# Mutating a minibinder against a UspA-like protein

Our starting design is a 71-residue minibinder that lays one strand alongside a strand of its target, a universal stress protein (UspA-like) from Haloferacaceae, and rests a helix against a nearby loop. All structures and outcomes here are computed rather than measured, with each effect drawn from how a structure prediction model rates the interface.

Target sequence: MKQALVVVTPGKRGRRLIREAGEYATGTDTELVLLTIIPEDEFEEKRRAVSEIGSSDAIYTLEQAEGTAEREAMEIADDVLSELNVSYRAVSTVGRKADTILDVAETEGVDHVFLGGRRRSPAGKALFGDVAQKVLLTFEGPVTLLMGDDELGDEDADTAE

Starting binder sequence: SSKIVEENLAEHKKTYGFSDELINNMREVADGTLSDPLGVIKVKQISEKTYDIYFLNSKGEVMQSARLIFD

Backbone model:
């Protein structure tokens, strides 16, 4: 069985990306690995805020963050892929987006990566966004990019959050 | 970039409304990934909103490919 990595992104574009990957997988005996990447600064900020409540019941752990992300990814996939005959599973980790995509792709042995790309970038910036360019130049295998609205800036959205 | 790359990009801009910034990014990748003006990005339209792009080395071998899907 082959595996394809799908980067989970919020909103309508993220749902479309999962659907595109599902249609690809249905035709090719492929399992989808749904990756949620938790930005390090977001995780640290949440951990700090929870610790300020001053209760042992209020400890925010990596396992909790990952479990929430994986459950949410599976809920989206269950909805979007409900009529397709495709296998999928959720994974998550804290990290920088491009490095994590590449590390997980190697660890899971995927042969296709699905992620969002930026339709527009400032002059002198990376092709289709920084994350997409790193993946295109480093990943050994085909990449599918769902091109996004400039206003969404999804591949650099981690910097906006 | 090579004459073939520039002809393909100009046609795609005219026909499909690619932004100037996307066209420039494609040129920058071609300039940054190739030491030879003959090898670069090739673009093939698969459907109205789907394109395959190919990054070629100086020998014309495909080193990377991507599928672009537009909404």
């Amino acid at each position: 069985m082959k595996q394809a990595l799908v980067v989970v992104t919020p909103g309508k574009r993220g749902r479309r990306l999962i659907r595109e990957a599902g249609e690809y997988a249905t035709g090719t005996d492929t399992e989808l690995v749904l990756l949620t990447i938790i930005p390090e600064d977001e995780f640290e900020e949440k951990r700090r805020a929870v610790s300020e409540i001053g209760s042992s019941d209020a400890i925010y752990t990596l396992e909790q963050a990952e479990g929430t992300a994986e459950r949410e990814a599976m809920e989206i996939a269950d909805d979007v892929l409900s009529e397709l005959n495709v296998s999928y599973r959720a994974v998550s980790t804290v990290g920088r987006k491009a490095d994590t995509i590449l590390d997980v792709a190697e660890t899971e042995g995927v042969d296709h990566v699905f992620l969002g790309g930026r339709r527009r970038s400032p002059a002198g910036k990376a092709l289709f966004g920084d994350v997409a360019q790193k993946v295109l130049l480093t990943f050994e295998g085909p990449v599918t990019l769902l091109m996004g609205d400039d206003e969404l800036g999804d591949e650099d959205a981690d910097t906006a959050e | 970039s090579s004459k073939i790359v520039e002809e393909n990009l100009a046609e795609h801009k005219k026909t499909y409304g690619f932004s100037d910034e996307l066209i420039n990014n494609m040129r920058e990748v071609a300039d940054g990934t190739l030491s030879d003006p003959l090898g670069v990005i090739k673009v093939k339209q698969i459907s109205e909103k789907t394109y395959d792009i190919y990054f070629l080395n100086s020998k014309g071998e495909v080193m990377q490919s991507a599928r672009l899907i537009f909404d």

On the binder's third strand, S65, R67 and I69 form backbone hydrogen bonds with target V143, L145 and M147. Binder L68 nestles against target F128, L145 and M147, while binder Q64 reaches the backbone of target L136, F139 and G141. The binder's second helix meets target R120, G124, L127 and F128, and its last residue, D71, forms a salt bridge with target R16.

Each round tests a mutation against the parent sequence, meaning the best design so far.

## Round 1: F70→W

Enlarging F70, in the binder's tail, to tryptophan is predicted to be deleterious. The phenylalanine lies against target R119 and M147, whose long side chains suit a flat ring. The mutant cannot be placed reliably on the target, so a poor fit for the bigger ring is only a guess. F70 stays.

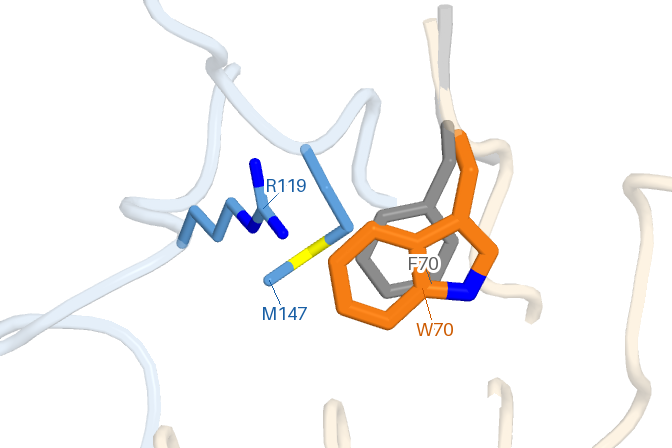
F70→W beside target R119 and M147, with the old side chain in gray, the new one in orange and target residues in blue. Dashes in these pictures mark polar contacts in a single prediction; the text counts only contacts that most of the models share.

## Round 2: L68→E

Glutamate in place of L68, on the third strand, is computed to be strongly unfavorable, and the leucine is kept. Its target neighbors, F128, L145 and M147, are all hydrophobic. No trustworthy pose emerges for the mutant, but a likely explanation is that a carboxylate would have to shed water here with no polar partner in return.

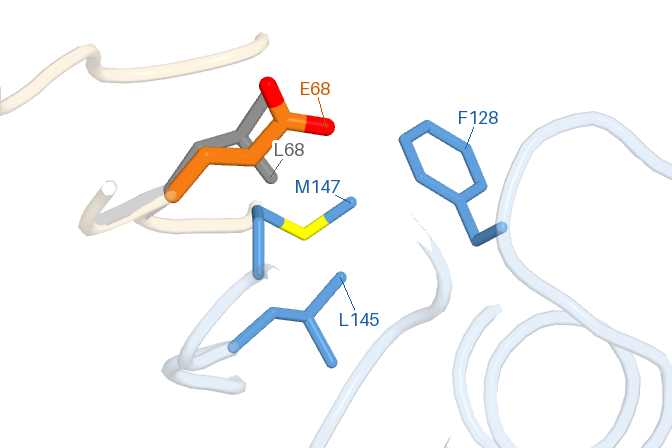
L68→E with target F128, L145 and M147.

## Round 3: R67→K

The predicted effect of exchanging R67 for lysine, on the same strand, is negative. The arginine pairs through its backbone with target V143 and L145 and leans on T144. Lysine keeps the charge and could make the same backbone bonds, so these contacts don't explain the loss, and the mutant's placement is uncertain. The parent sequence stands.

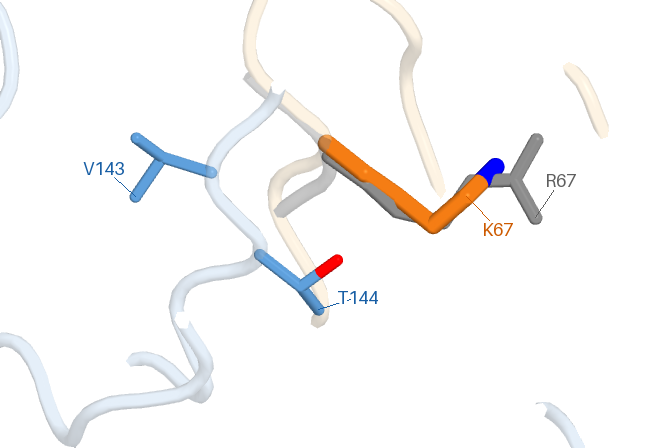
R67→K with target V143 and T144.

## Round 4: F55→L

With leucine replacing F55 on the second strand, the design is expected to be a weaker binder. The phenylalanine touches target L127. A smaller side chain might lose that contact or support the binder's own fold less well, though there is no dependable mutant pose to check. F55 is retained.

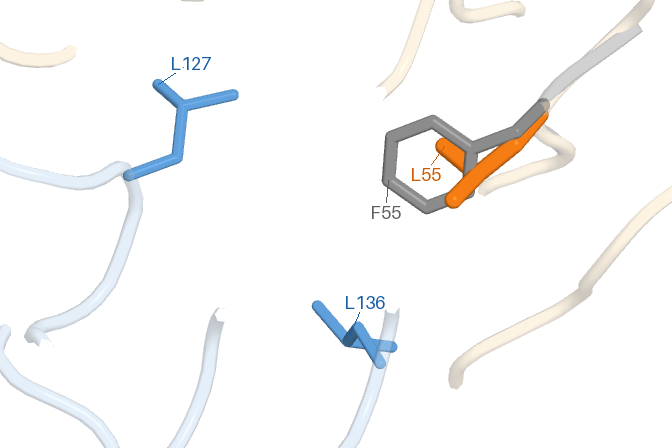
F55→L with target L127 and L136.

## Round 5: Q64→K

Changing Q64, on the third strand, to lysine is predicted to be highly beneficial. The glutamine hydrogen bonds to the backbone of target L136, F139 and G141 and rests on L136. Lysine bonds to the backbone of L136, L137 and F139 and lies against both leucines. A target helix ends here, and the free carbonyl oxygens at a helix's C-terminal end plausibly welcome a positive charge.

The binder also shifts. Its E21 now meets target L127, and its N25 moves from L127 to F128, adding a hydrogen bond to that residue's backbone. Binder V29 leaves target L127, and binder F70 leaves target R119. The gain may owe something to this whole rearrangement. K64 joins the parent sequence.

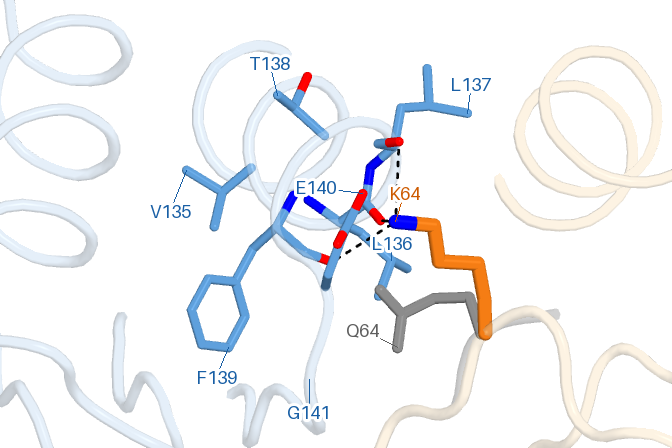
Q64→K with the target stretch from V135 to G141.

## Round 6: E28→Q

Turning E28, on the second helix, into glutamine has a large negative predicted effect. In the shifted pose, the glutamate hydrogen bonds to target Q133, whereas glutamine finds no lasting partner. Binder E21 also loses target L127, binder N25 its bond to target F128, and binder A66 its contact with target L136. The change seems to unsettle how the helix sits, and it is dropped.

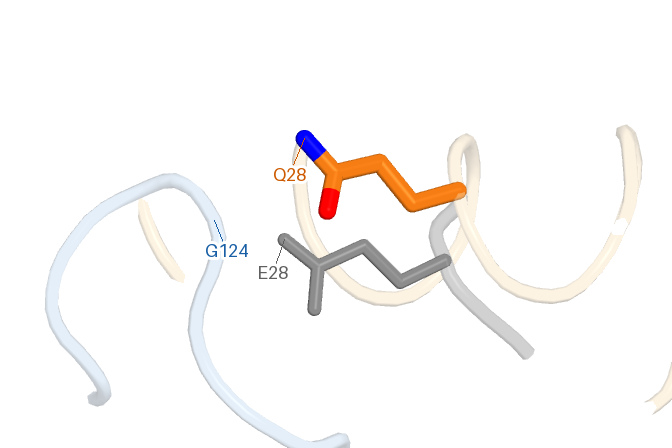
E28→Q near target G124, with the old binder laid onto the new pose.

## Round 7: V29→F

Phenylalanine at the neighboring helix position, V29, is computed to be very unfavorable. Valine touches target F128, L136 and L137, and the ring keeps all of them while adding Q133. Touching more of the target need not mean fitting it better: the ring may be too bulky for the gap between the proteins. V29 remains.

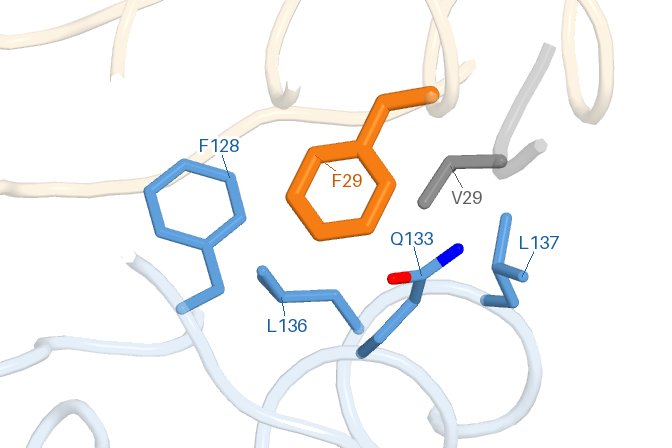
V29→F with target F128, Q133, L136 and L137.

## Round 8: T33→W

A turn further along the helix, replacing T33 with tryptophan is expected to give a stronger binder. Threonine only grazes target L137. Tryptophan spreads over L137, F139 and E140 and hydrogen bonds to the backbone of L136, suggesting that this spot has room for a broad ring with an NH donor.

Nearby, binder K64 gives up target L137 and gains a bond to the backbone of G141, while binder A66 loses touch with target L136. W33 is carried forward alongside K64.

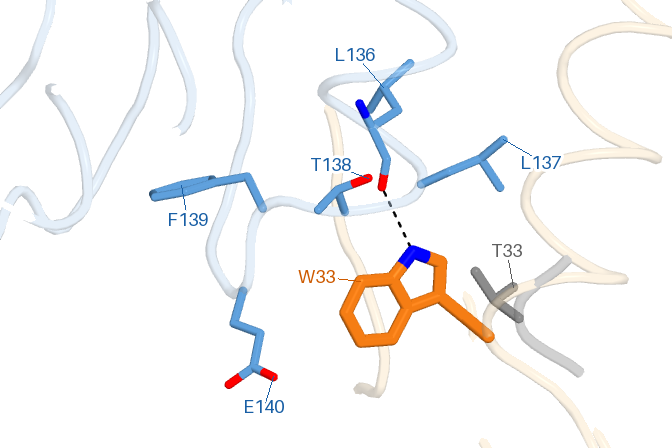
T33→W with target L136 through E140.

## Round 9: I69→L

Swapping I69, on the third strand, for leucine is predicted to be neutral. Both isomers sit against target E20, T144 and L146 and make backbone bonds with L145 and M147. The position of the branch appears to matter little, and the parent sequence keeps I69.

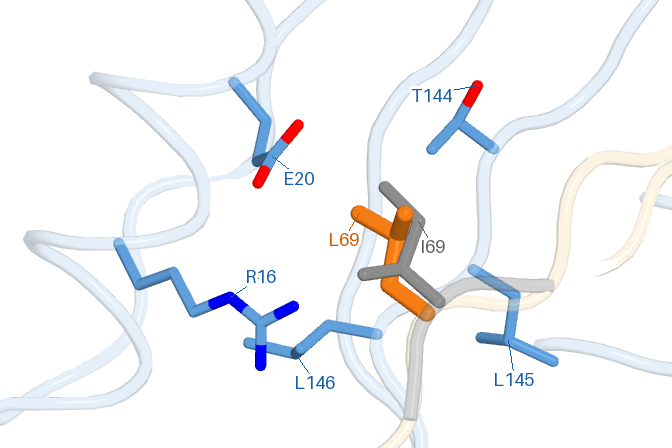
I69→L with target E20, T144, L145 and L146.

## Round 10: N25→S

Shortening N25, on the second helix, to serine leaves predicted binding about the same. Serine loses the side-chain hydrogen bond to the backbone of target F128, but still touches that residue and keeps its own backbone bond to Q133. Binder D71 gains a backbone bond with target M147, which may offset the loss. The mutation is not adopted.

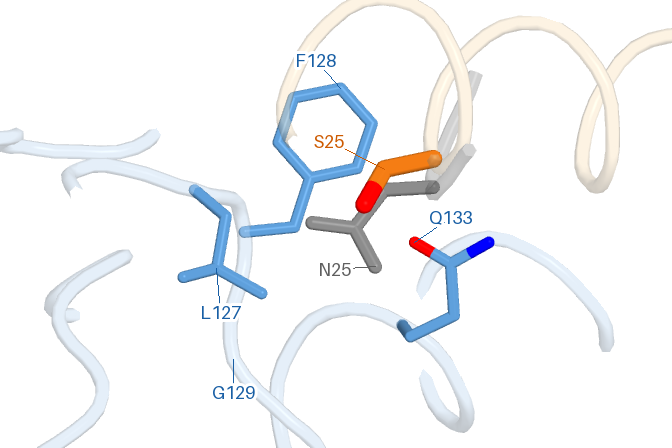
N25→S with target L127, F128, G129 and Q133.

## Round 11: I69→T

Threonine at strand position 69 is computed to be unfavorable. It preserves the backbone pairing and the contact with target L146, but trades isoleucine's packing against E20 and T144 for a hydrogen bond to E20. That bond, which competes with water, probably cannot repay the lost nonpolar surface. I69 stays.

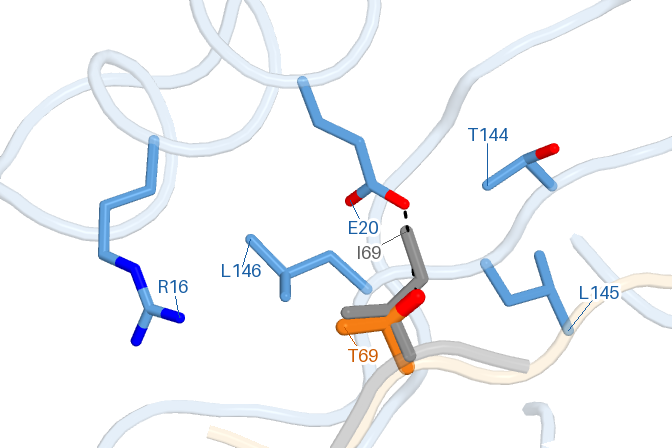
I69→T with target E20, T144, L145 and L146.

## Round 12: D71→E

Lengthening the binder's terminal D71 to glutamate has essentially no predicted effect. The salt bridge to target R16 disappears, and the new carboxylate sits near the like charge of target D149. Both changes look costly, so perhaps charges at a mobile chain end count for little here. The parent sequence is unchanged.

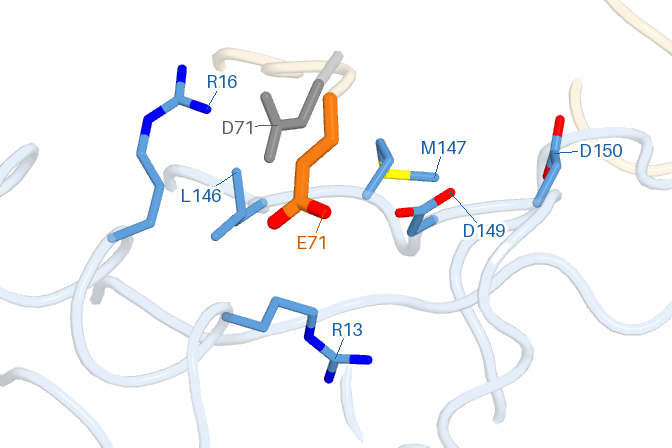
D71→E with target residues including R16, M147 and D149.

## Round 13: V29→Y

With tyrosine at helix position 29, the design is expected to be a much weaker binder. In the current parent sequence, valine touches target L136, and tyrosine reaches L137 as well. However, binder S19 loses its hydrogen bond to target A126, and binder N25 loses its bonds to target F128 and Q133. As with phenylalanine, excess bulk is the likely cause, and valine is kept.

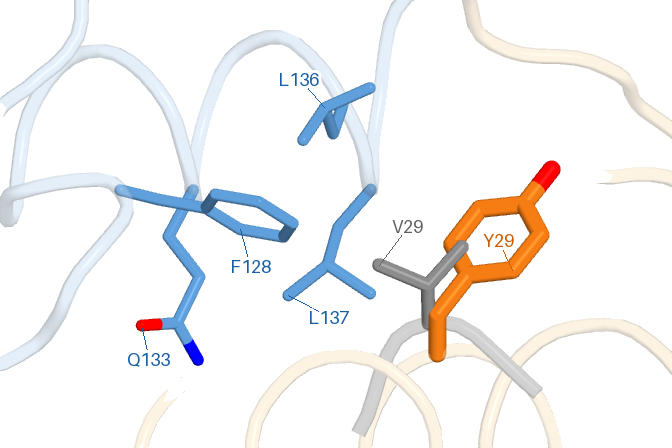
V29→Y with target F128, Q133, L136 and L137.

## Round 14: N25→Q

Extending N25 to glutamine is predicted to be neutral. The longer amide preserves the helix's hydrogen bonds to target F128 and Q133 and adds some packing against Q133. Together with the serine result, this suggests a position that accepts polar side chains of several lengths. N25 remains.

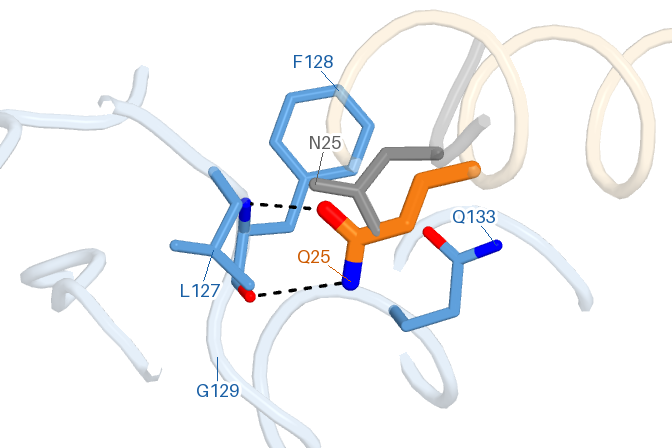
N25→Q with target L127, F128, G129 and Q133.

## Round 15: R67→K

Lysine returns at strand position 67, now alongside K64 and W33, and the computed effect is negligible. It reproduces arginine's backbone bonds to target V143 and L145 and its contact with T144. The same mutation is predicted to be deleterious in the starting design, so a better anchored binder may be more forgiving. R67 is retained.

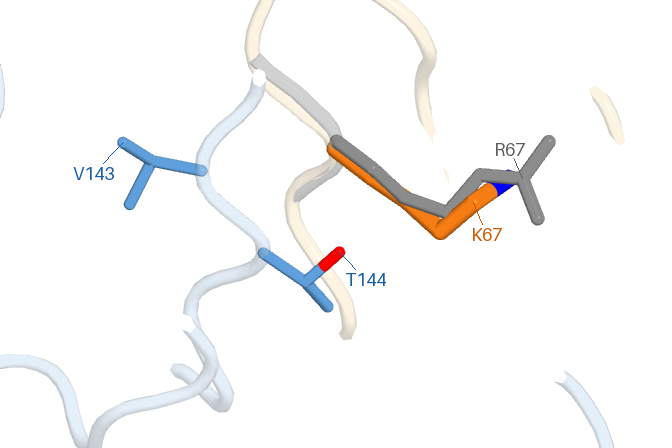
R67→K with target V143 and T144.

## Round 16: K64→N

The predicted effect of replacing K64 with asparagine is negative. Lysine reaches from the strand to the backbone of target L136, F139 and G141, while asparagine keeps only the bond to L136 and no longer packs against it. A new backbone bond between binder D71 and target M147 does not make up the difference. Since both amides trail lysine, reach and positive charge probably matter, though these mutations don't separate the two. K64 stays.

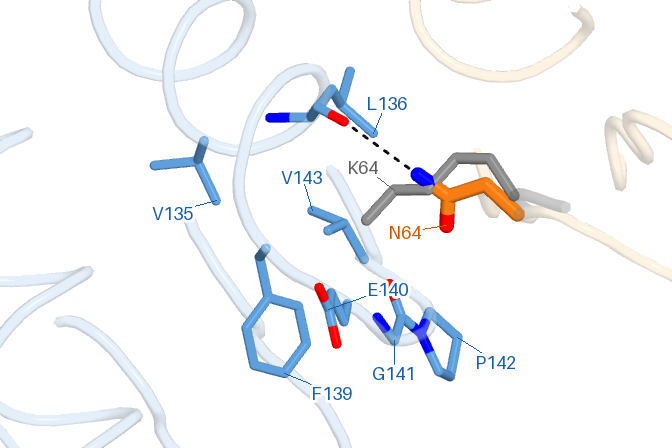
K64→N with target residues including L136, F139 and G141.

## Round 17: E28→Y

Tyrosine in place of E28, on the second helix, is computed to be neutral and is not adopted. It gives up the hydrogen bond to target Q133 and only brushes Q133 and L137. Neither that bond nor the negative charge therefore seems essential, and their loss alone cannot explain why glutamine fares so poorly here.

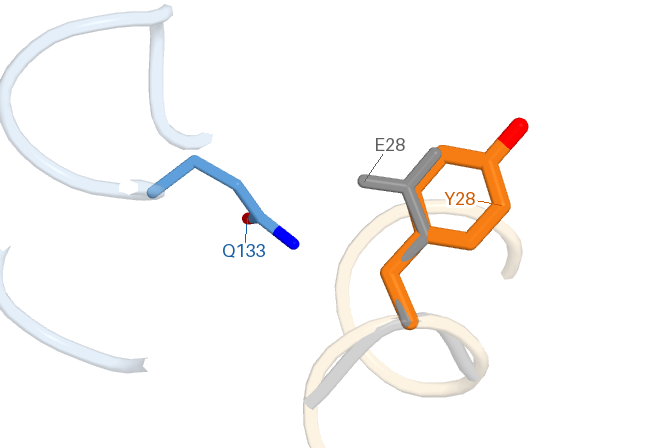
E28→Y with target Q133.

## Round 18: I69→M

With methionine at position 69, the design is expected to bind about as well as the parent sequence. The flexible side chain covers target E20, T144 and L146 as isoleucine does, and the strand pairing holds. This fits a site that asks for nonpolar bulk without a particular shape. I69 is kept.

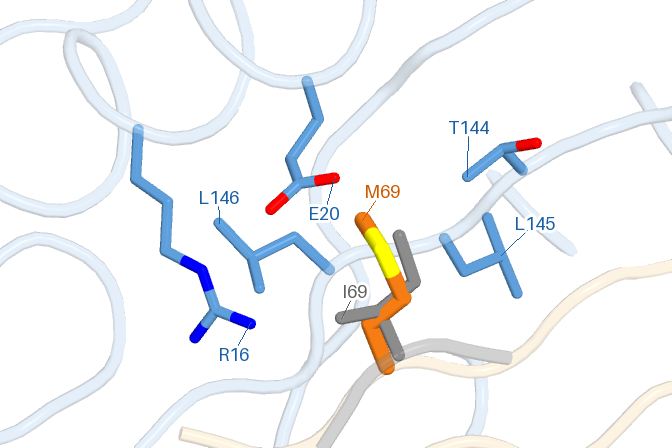
I69→M with target E20, T144, L145 and L146.

## The final design: Q64→K and T33→W

The best design carries Q64→K and T33→W and is expected to be a much stronger binder than the start, with a confidently predicted interface.

Final binder sequence: SSKIVEENLAEHKKTYGFSDELINNMREVADGWLSDPLGVIKVKQISEKTYDIYFLNSKGEVMKSARLIFD

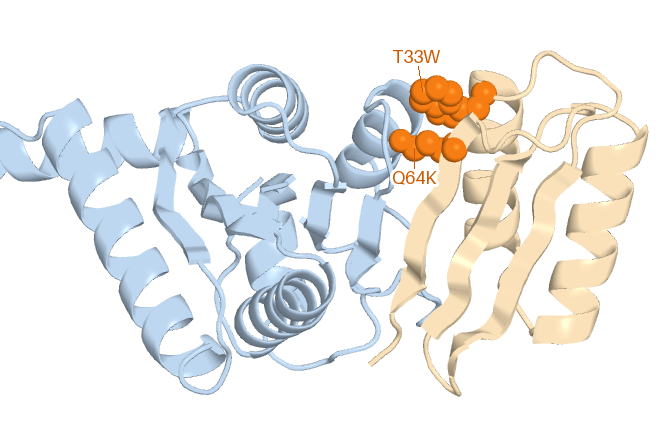
The final complex, with the target in pale blue, the binder in pale orange and the side chains from Q64→K and T33→W as orange spheres.

## What this target wants from a binder

The predictions favor a strand whose backbone, at binder positions 65, 67 and 69, pairs with target V143, L145 and M147. Nonpolar side chains support it: leucine at 68 facing target F128, L145 and M147, and isoleucine, leucine or methionine at 69. Around the end of the target helix, from L136 to G141, they favor a long, positive hydrogen bond donor at binder position 64 and a broad tryptophan at 33. Position 29 does best with compact valine, and phenylalanine beats the one alternative tried at each of 55 and 70.

The modelled interface tolerates serine or glutamine at binder position 25, glutamate at 71 and, with K64 and W33 present, lysine at 67. It disfavors a negative charge at 68, aromatic rings at 29, a small polar residue at 69 and neutral amides at 64. Position 28 calls for caution, since the predictions accept glutamate or tyrosine there but strongly disfavor glutamine.